# Fitting a minibinder to a BioF2-like acetyltransferase domain

On the target, a BioF2-like acetyltransferase domain-containing protein from Candidatus Methanoperedens nitroreducens, a helix runs beside a set of strands to form a surface rich in aromatic side chains, with a few charged and polar groups among them. An 81-residue minibinder covers this surface, mostly with its second helix.

Target sequence: MLSNKFRKNLRKGEKNIKKKIGNIEFKKFPTTNSLEKNLNDFWKMHQKKMNYQDVPGLSETQKGFLTDVAEKFAQNGWLNLSFLDVNGQHVSGVLGFEYSGKYYYYQTAFDPNYSYSLVIFIYYIS

Starting binder sequence: MITEEELDDLRARAETDENGNLQMLLIMLDLLRKHFAEEGVEARIVRDDDGTTRVTATDTETGETQNVLAVDPDGEYVEVR

Computed backbone of the complex, before any changes:
């Protein structure tokens, strides 16, 4: 059950976006189509998150591994690679997998320049 | 530790039964070995006494082991810690 405070923060974030920024899109990339480009976009945003949190990012070996996992999972229909976009810019995203109607997240990413309420919204629409 | 015969049986089950959880587990084993062979990490597949099959990653210098993915005897995903 979602907390009342959390639900209130989500609604406030949505209202502010409509007033200030405009168009919001949720994009899902479950297949191998453009996967390399979409993963590169995800890794760039992931690094911005890690720098903002002052935490070491993933090594190139770890990213290479997860990239190959994503490719294999996409080929089987198990990939969850999703973005929340504002005016064509990625503001948050998830990389993980889904099978038999259940979702599991390996990595999350967000653009620190957007409000926290907005960037966590993707977890409820994915 | 599972035997090579047991691993061959798991691979055959993954293909024949189209079990996605078991296929994921075997893919993770293969990719961990591919990417981390020269990084001081050993990927293994083991079977617990309760029949759960796990893929693990062990740091060869420290001996520290992490669970990566697990599947119970019925082929269902098991959340790892």
């Amino acid at each position: 059950m979602l907390s009342n405070k959390f639900r209130k923060n989500l609604r406030k974030g949505e209202k502010n976006i409509k007033k200030k920024i405009g168009n919001i899109e949720f994009k899902k990339f479950p297949t191998t189509n453009s996967l390399e480009k979409n993963l590169n976009d995800f890794w760039k945003m992931h690094q911005k998150k890690m720098n903002y949190q002052d935490v070491p990012g993933l090594s190139e070996t770890q990213k290479g591994f997860l990239t190959d996992v994503a490719e294999k999972f996409a080929q089987n229909g198990w990939l969850n690679l999703s973005f929340l976009d504002v005016n064509g810019q990625h503001v948050s995203g998830v990389l993980g997998f889904e099978y038999s109607g259940k979702y599991y997240y390996y990595q999350t990413a967000f653009d620190p320049n957007y409000s926290y309420s907005l960037v966590i919204f993707i977890y409820y629409i994915s | 530790m599972i035997t090579e015969e047991e691993l061959d049986d798991l691979r055959a089950r993954a293909e024949t039964d189209e079990n996605g959880n078991l296929q994921m587990l075997l893919i993770m084993l293969d990719l961990l070995r591919k990417h981390f062979a020269e990084e001081g990490v050993e990927a293994r597949i083991v079977r617990d006494d309760d029949g759960t099959t796990r893929v693990t990653a062990t740091d060869t210098e420290t001996g520290e082991t992490q669970n990566v993915l697990a599947v119970d005897p019925d082929g269902e995903y098991v959340e790892v810690r």

All structures and binding effects here are computed, not measured. Each variant mutates the binder and is compared with the running best, initially the starting design.

## Binder helix 2 and its neighbours

What does L31A do? The binder's L31, in helix 2, lies against the target's F65, D68 and V69. With alanine there, the design ranks far worse, and the model cannot place it on the target with confidence. Leucine probably fills a hydrophobic space along the target helix that a lone methyl group leaves empty.

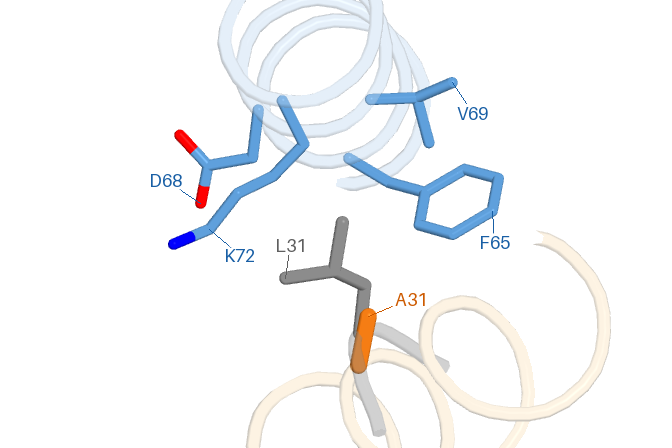
L31A laid onto the earlier pose, with the old side chain in gray, the new one in orange and the target's F65, D68, V69 and K72 in blue. In every panel, a dashed line is a polar contact in that particular model; the discussion ignores those that don't recur across predictions.

How does E39R fare? In the loop after helix 2, the binder's E39 rests on the target's T61 and hydrogen bonds to it. The variant is expected to be a much weaker binder, and has no reliable pose. Arginine is longer, oppositely charged and a hydrogen bond donor, so it plausibly cannot stand in for glutamate beside the threonine hydroxyl.

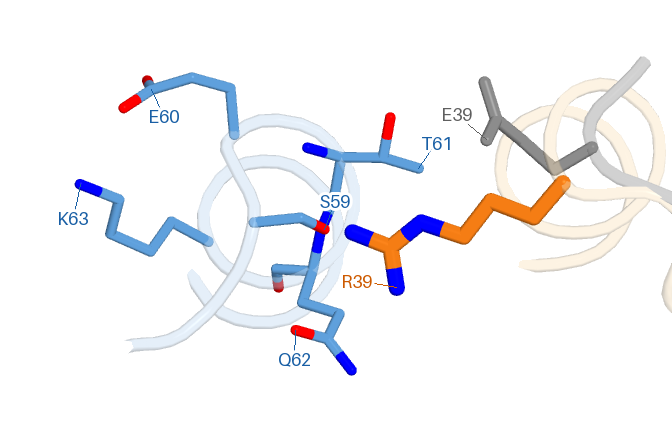
E39R laid onto the earlier pose, near target residues S59 through K63.

What comes of G20P+N21R+D59V? Early in helix 2, the binder's G20 makes a backbone hydrogen bond to the target's Y99, and its N21 leans on the same tyrosine. Binder D59, in strand 2, has no consistent target contact. The modelled interface improves, and this variant becomes the running best.

P20 trades the hydrogen bond for packing against the target's W78 and Y99, while the binder's R21 stays on that tyrosine and its V59 still has no partner. Proline offers the aromatic rings a nonpolar surface and often suits the start of a helix. That may explain the gain, though the three mutations are not tested separately.

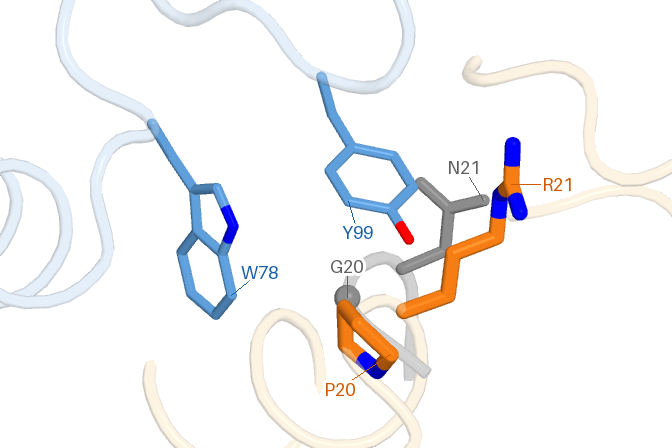
G20P and N21R beside the target's W78 and Y99.

What about F36L+E79D+R81T? The binder's F36 sits against the target's T61, Q62 and F65. In the binder's tail, E79 has no lasting contact and R81 only grazes the target's Q107. This variant scores far below the running best.

L36 just brushes the target's T61, neither new tail residue engages, and the binder's P20 loses the target's W78. The likeliest cause is that leucine cannot cover what the phenyl ring does, although the tail mutations may contribute.

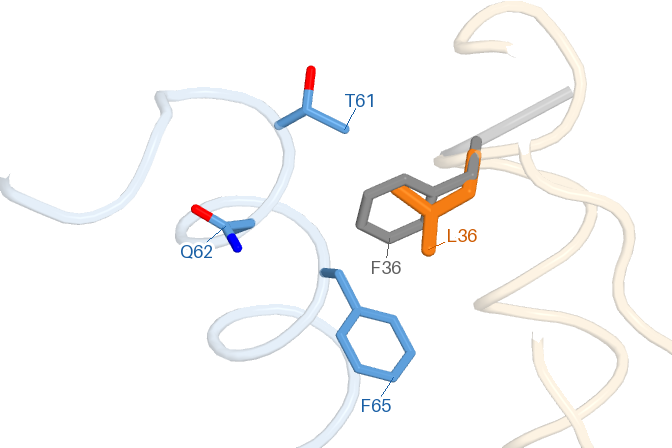
F36L with the target's T61, Q62 and F65.

Does Q66R make a difference? The binder's Q66 lies in strand 3, without a regular partner on the target. The variant ranks about the same and is not kept. Arginine finds no partner either, as one might expect of a position outside the interface.

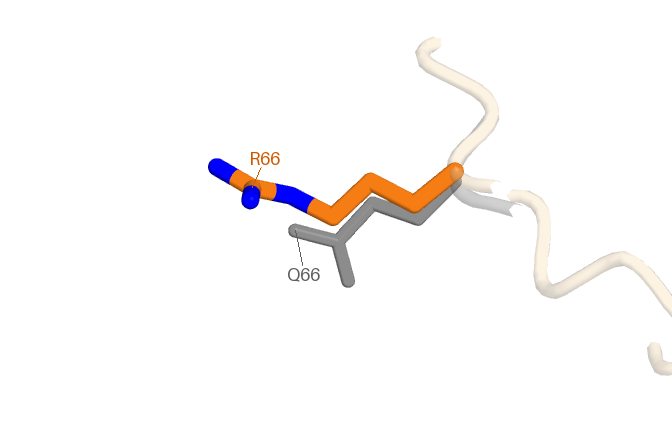
Q66R, with no target residue near enough to be drawn.

## The hydrophobic face and the flanking loop

What happens with M24Y+M28Y+L32V? These binder positions line one face of helix 2. M24 touches the target's F73, W78 and Y99, M28 the target's F65 and V69, and L32 the target's F65. The modelled interaction gets much weaker, and no convincing complex emerges. Two rigid tyrosines may not fit where flexible methionines do, and valine is both shorter than leucine and less comfortable in a helix. Any of these could be responsible.

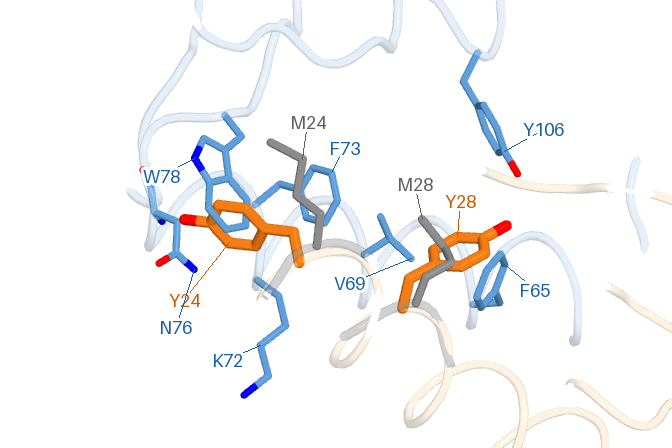
M24Y and M28Y laid onto the earlier pose, among target residues including F65, V69, F73 and W78.

Where does P20S+M24K+F36W land? The binder's P20 and M24 both meet the target's W78 and Y99, with M24 also reaching the target's F73. Farther along, binder F36 covers the target's T61, Q62 and F65. The variant ranks far worse, and its placement is uncertain. Burying a charged lysine among aromatic rings is a plausible cost, but it cannot be separated from the effects of the polar serine and the bulkier tryptophan.

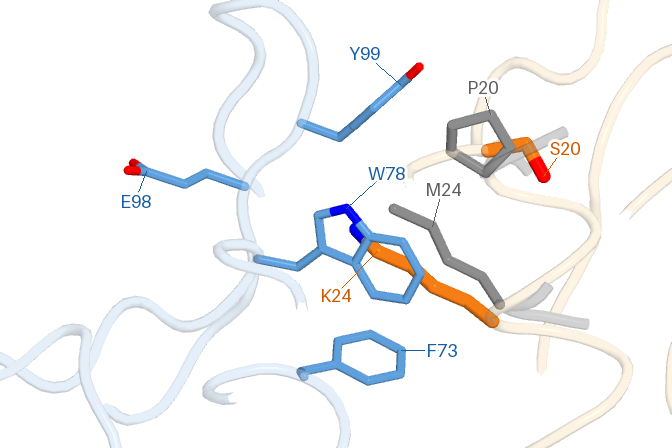
M24K and P20S laid onto the earlier pose, by the target's F73, W78, E98 and Y99.

And P20M+F36L+E76M? This replaces the proline on the target's W78 and Y99, the phenylalanine on the target's T61, Q62 and F65, and a loop glutamate that forms a salt bridge with the target's K102. The result is expected to be a far weaker binder. Without a trustworthy pose, contacts cannot explain why. F36L has now appeared in two large setbacks, which suggests that the ring matters, though losing the proline or the salt bridge could also hurt.

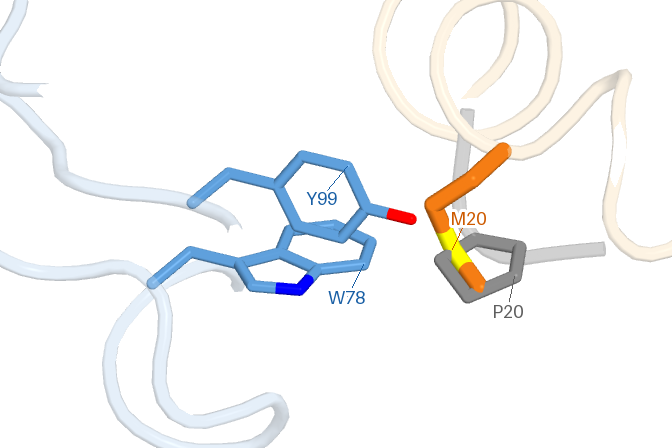
P20M next to the target's W78 and Y99.

How does M24F+F36W+Y77I compare? The binder's M24 nestles against the target's F73, W78 and Y99, and its F36 against the target's T61, Q62 and F65. Binder Y77, in a loop, touches the target's Y104. The modelled interface deteriorates sharply.

Yet F24 adds the target's F97, W36 keeps the same partners, and I77 reaches the target's F97, Y99 and Y104, with a backbone hydrogen bond to the last. Only the contact between binder P20 and target W78 disappears. The contacts do not explain so large a drop, though the bigger side chains may strain the fit.

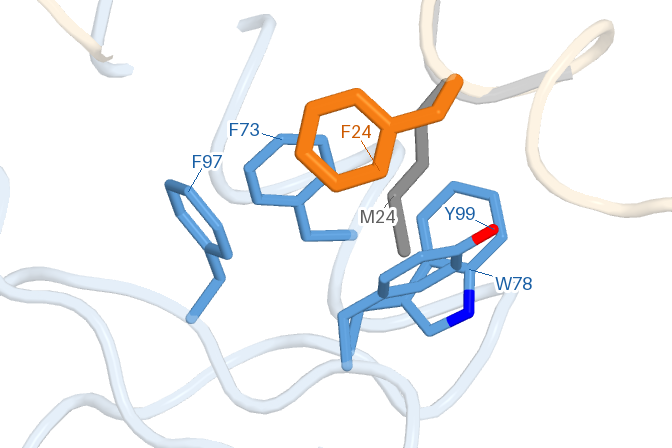
M24F among the target's F73, W78, F97 and Y99.

## Along the target helix

What does L31A do now that G20P+N21R+D59V is in place? The binder's L31 still lies on the target's F65, D68 and V69. Again the alanine variant scores far below the running best and cannot be docked with any certainty. The same result in two backgrounds is good evidence that this leucine anchors the modelled interface.

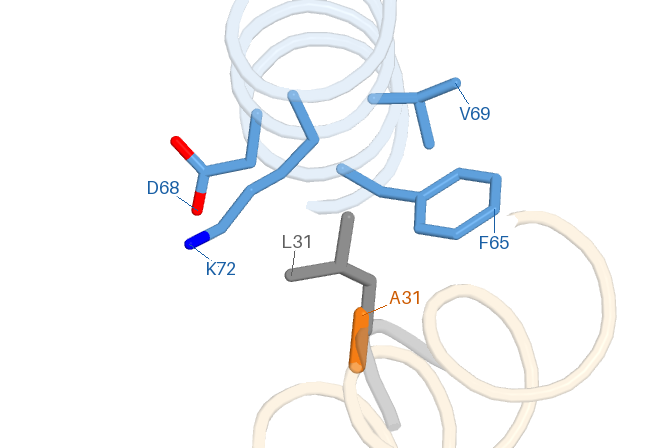
L31A laid onto the running best's pose, facing the target's F65, D68, V69 and K72.

What is the effect of R21I+M28L+E79M? The binder's R21 contacts the target's Y99, and its M28 the target's F65 and V69, while its E79 has no stable partner. The ranking is essentially unchanged, so the running best stays.

I21 lets go of the target, M79 remains unengaged, and L28 keeps the target's V69 while exchanging target F65 for F73. Unless the effects cancel, this suggests that the contact at binder position 21 is dispensable and that position 28 accepts another aliphatic side chain.

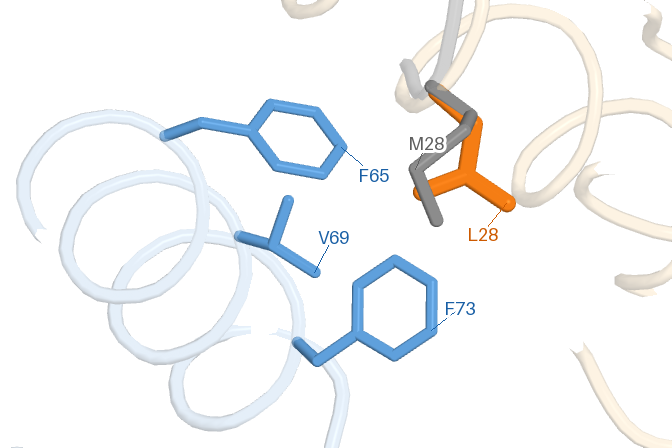
M28L with the target's F65, V69 and F73.

How does the design respond to M24Q+L31E+R81K? The binder's M24 sits among the target's F73, W78 and Y99, its L31 rests on the target's F65, D68 and V69, and its R81 skims the target's Q107. The modelled interaction gets far weaker, leaving no dependable pose. Both helix mutations put polar groups on a hydrophobic face, and E31 would bring a negative charge close to the target's D68. They seem likelier causes than the conservative change in the tail.

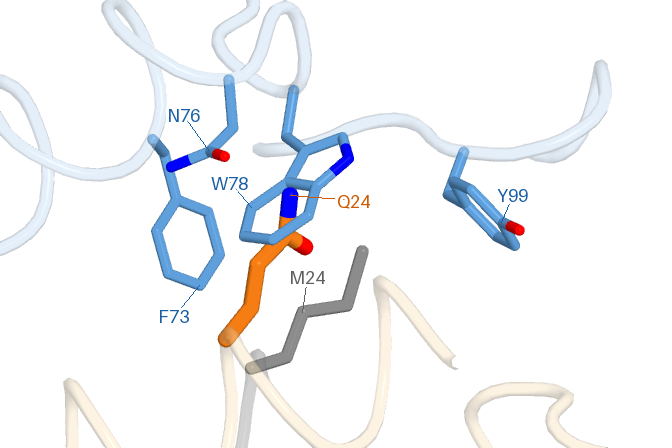
M24Q laid onto the earlier pose, near the target's F73, N76, W78 and Y99.

What follows from L31R+L32I+Y77W? The binder's L31 and L32 share the target's F65, with L31 also on the target's D68 and V69, and binder Y77 meets target Y104. This variant ranks far worse, and the model settles on no clear arrangement. Arginine could in principle pair with the target's D68, but like alanine and glutamate it probably fails to replace leucine's nonpolar packing. The branched isoleucine and large tryptophan may add to the cost.

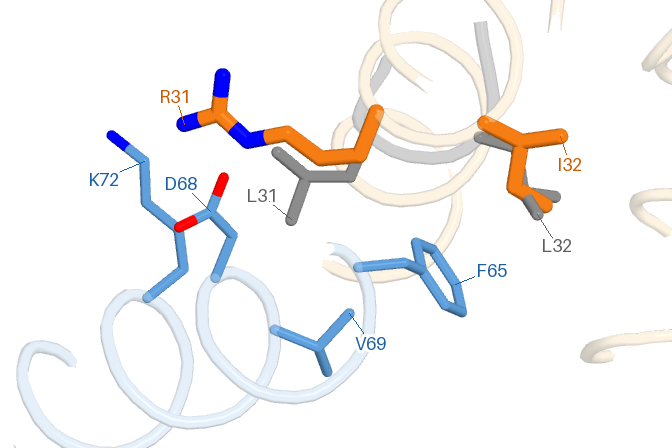
L31R and L32I laid onto the earlier pose, against the target's F65, D68, V69 and K72.

Does moving a side-chain branch, as in I27L, matter? The binder's I27, in helix 2, lies against the target's K72 and W78. The variant scores about level with the running best and is not carried forward.

L27 keeps the target's K72 and swaps target W78 for F73. Elsewhere, binder H35 gains packing against target D68, and binder P20 loses target W78. These small rearrangements appear to balance out.

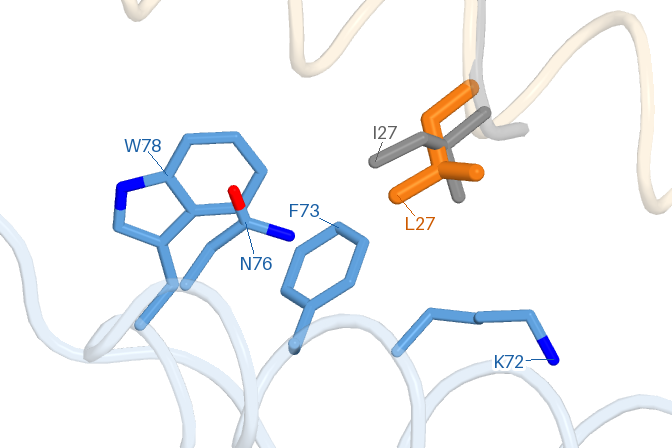
I27L beside the target's K72, F73, N76 and W78.

## The target's strands and the charged rim

What does removing a hydroxyl with Y77F do? The binder's loop residue Y77 rests on Y104 in a target strand. The variant is expected to be a stronger binder, and it becomes the running best.

F77 contacts the target's F97, Y99 and Y104. Helix 2 gains too, as binder M24 reaches target F97 and binder M28 adds target F73 and Y106. The credit belongs to this single mutation, probably because a ring without a polar tip settles more easily into the aromatic patch.

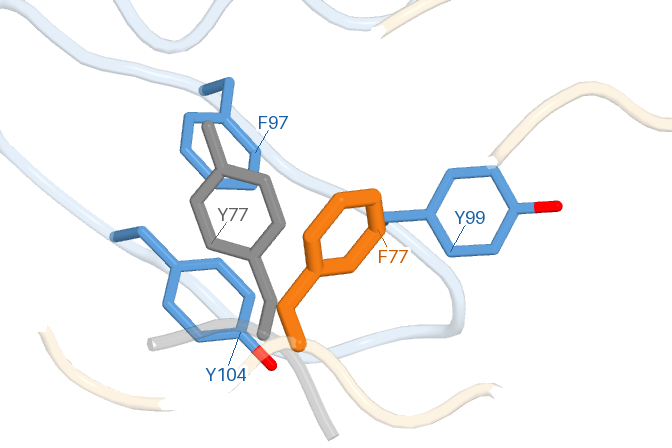
Y77F with the target's F97, Y99 and Y104.

How does M28L+K34Y+E76D turn out? The binder's M28 now spans the target's F65, V69, F73 and Y106, while its K34 and E76 form salt bridges with the target's D68 and K102, respectively. The modelled interface deteriorates greatly.

Y34 has no lasting target contact, L28 falls short of the target's Y106, and D76 keeps its salt bridge. Binder M24 also loses target F97, and binder V68 loses a backbone hydrogen bond to target Y106. Since M28L was part of a neutral variant earlier, the missing K34 salt bridge is a reasonable suspect, but methionine's reach may matter more in this background.

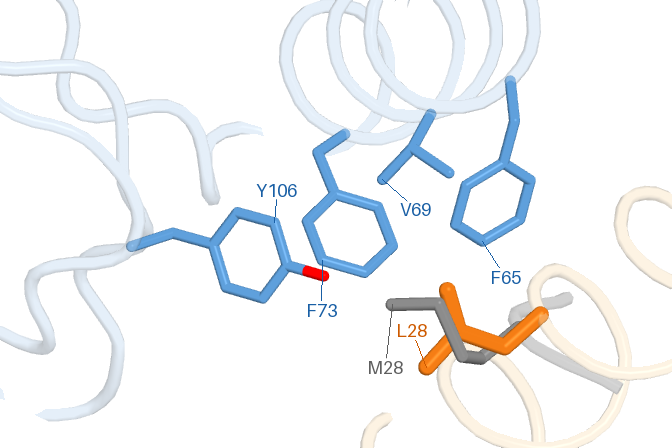
M28L among the target's F65, V69, F73 and Y106.

## The whole interface

The best design overall carries G20P+N21R+D59V+Y77F. It ranks far better than the starting design, and its interface is predicted with confidence.

Final binder sequence: MITEEELDDLRARAETDENPRLQMLLIMLDLLRKHFAEEGVEARIVRDDDGTTRVTATVTETGETQNVLAVDPDGEFVEVR

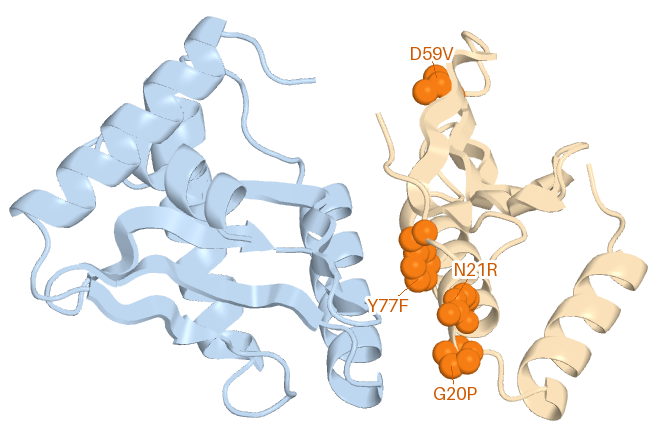
The final complex, with the target in pale blue, the binder in pale orange and the side chains that differ from the start as orange spheres.

The predictions favor a binder helix that lays a continuous hydrophobic face over the target's F65, V69, F73 and W78. On the binder, leucine at 31 has the clearest support. Methionine at 24 and phenylalanine at 36 also look worth keeping, although they are only ever changed alongside other residues. The same holds for L32, while position 27 accepts isoleucine or leucine and position 28 tolerates leucine in at least one setting.

Facing the target's aromatic strands, the model prefers phenylalanine to tyrosine at binder position 77, and proline at 20 may help beside the target's Y99. Around the rim, it favors binder E39 on target T61, and probably the salt bridges from binder K34 to target D68 and from binder E76 to target K102.

The predictions argue against shrinking L31 or putting arginine at 39 and, less directly, against polar, charged or bulkier aromatic side chains on the binder's hydrophobic face. Extra contacts alone do not ensure a better ranking, so the side chain to choose is one whose size and polarity match its site.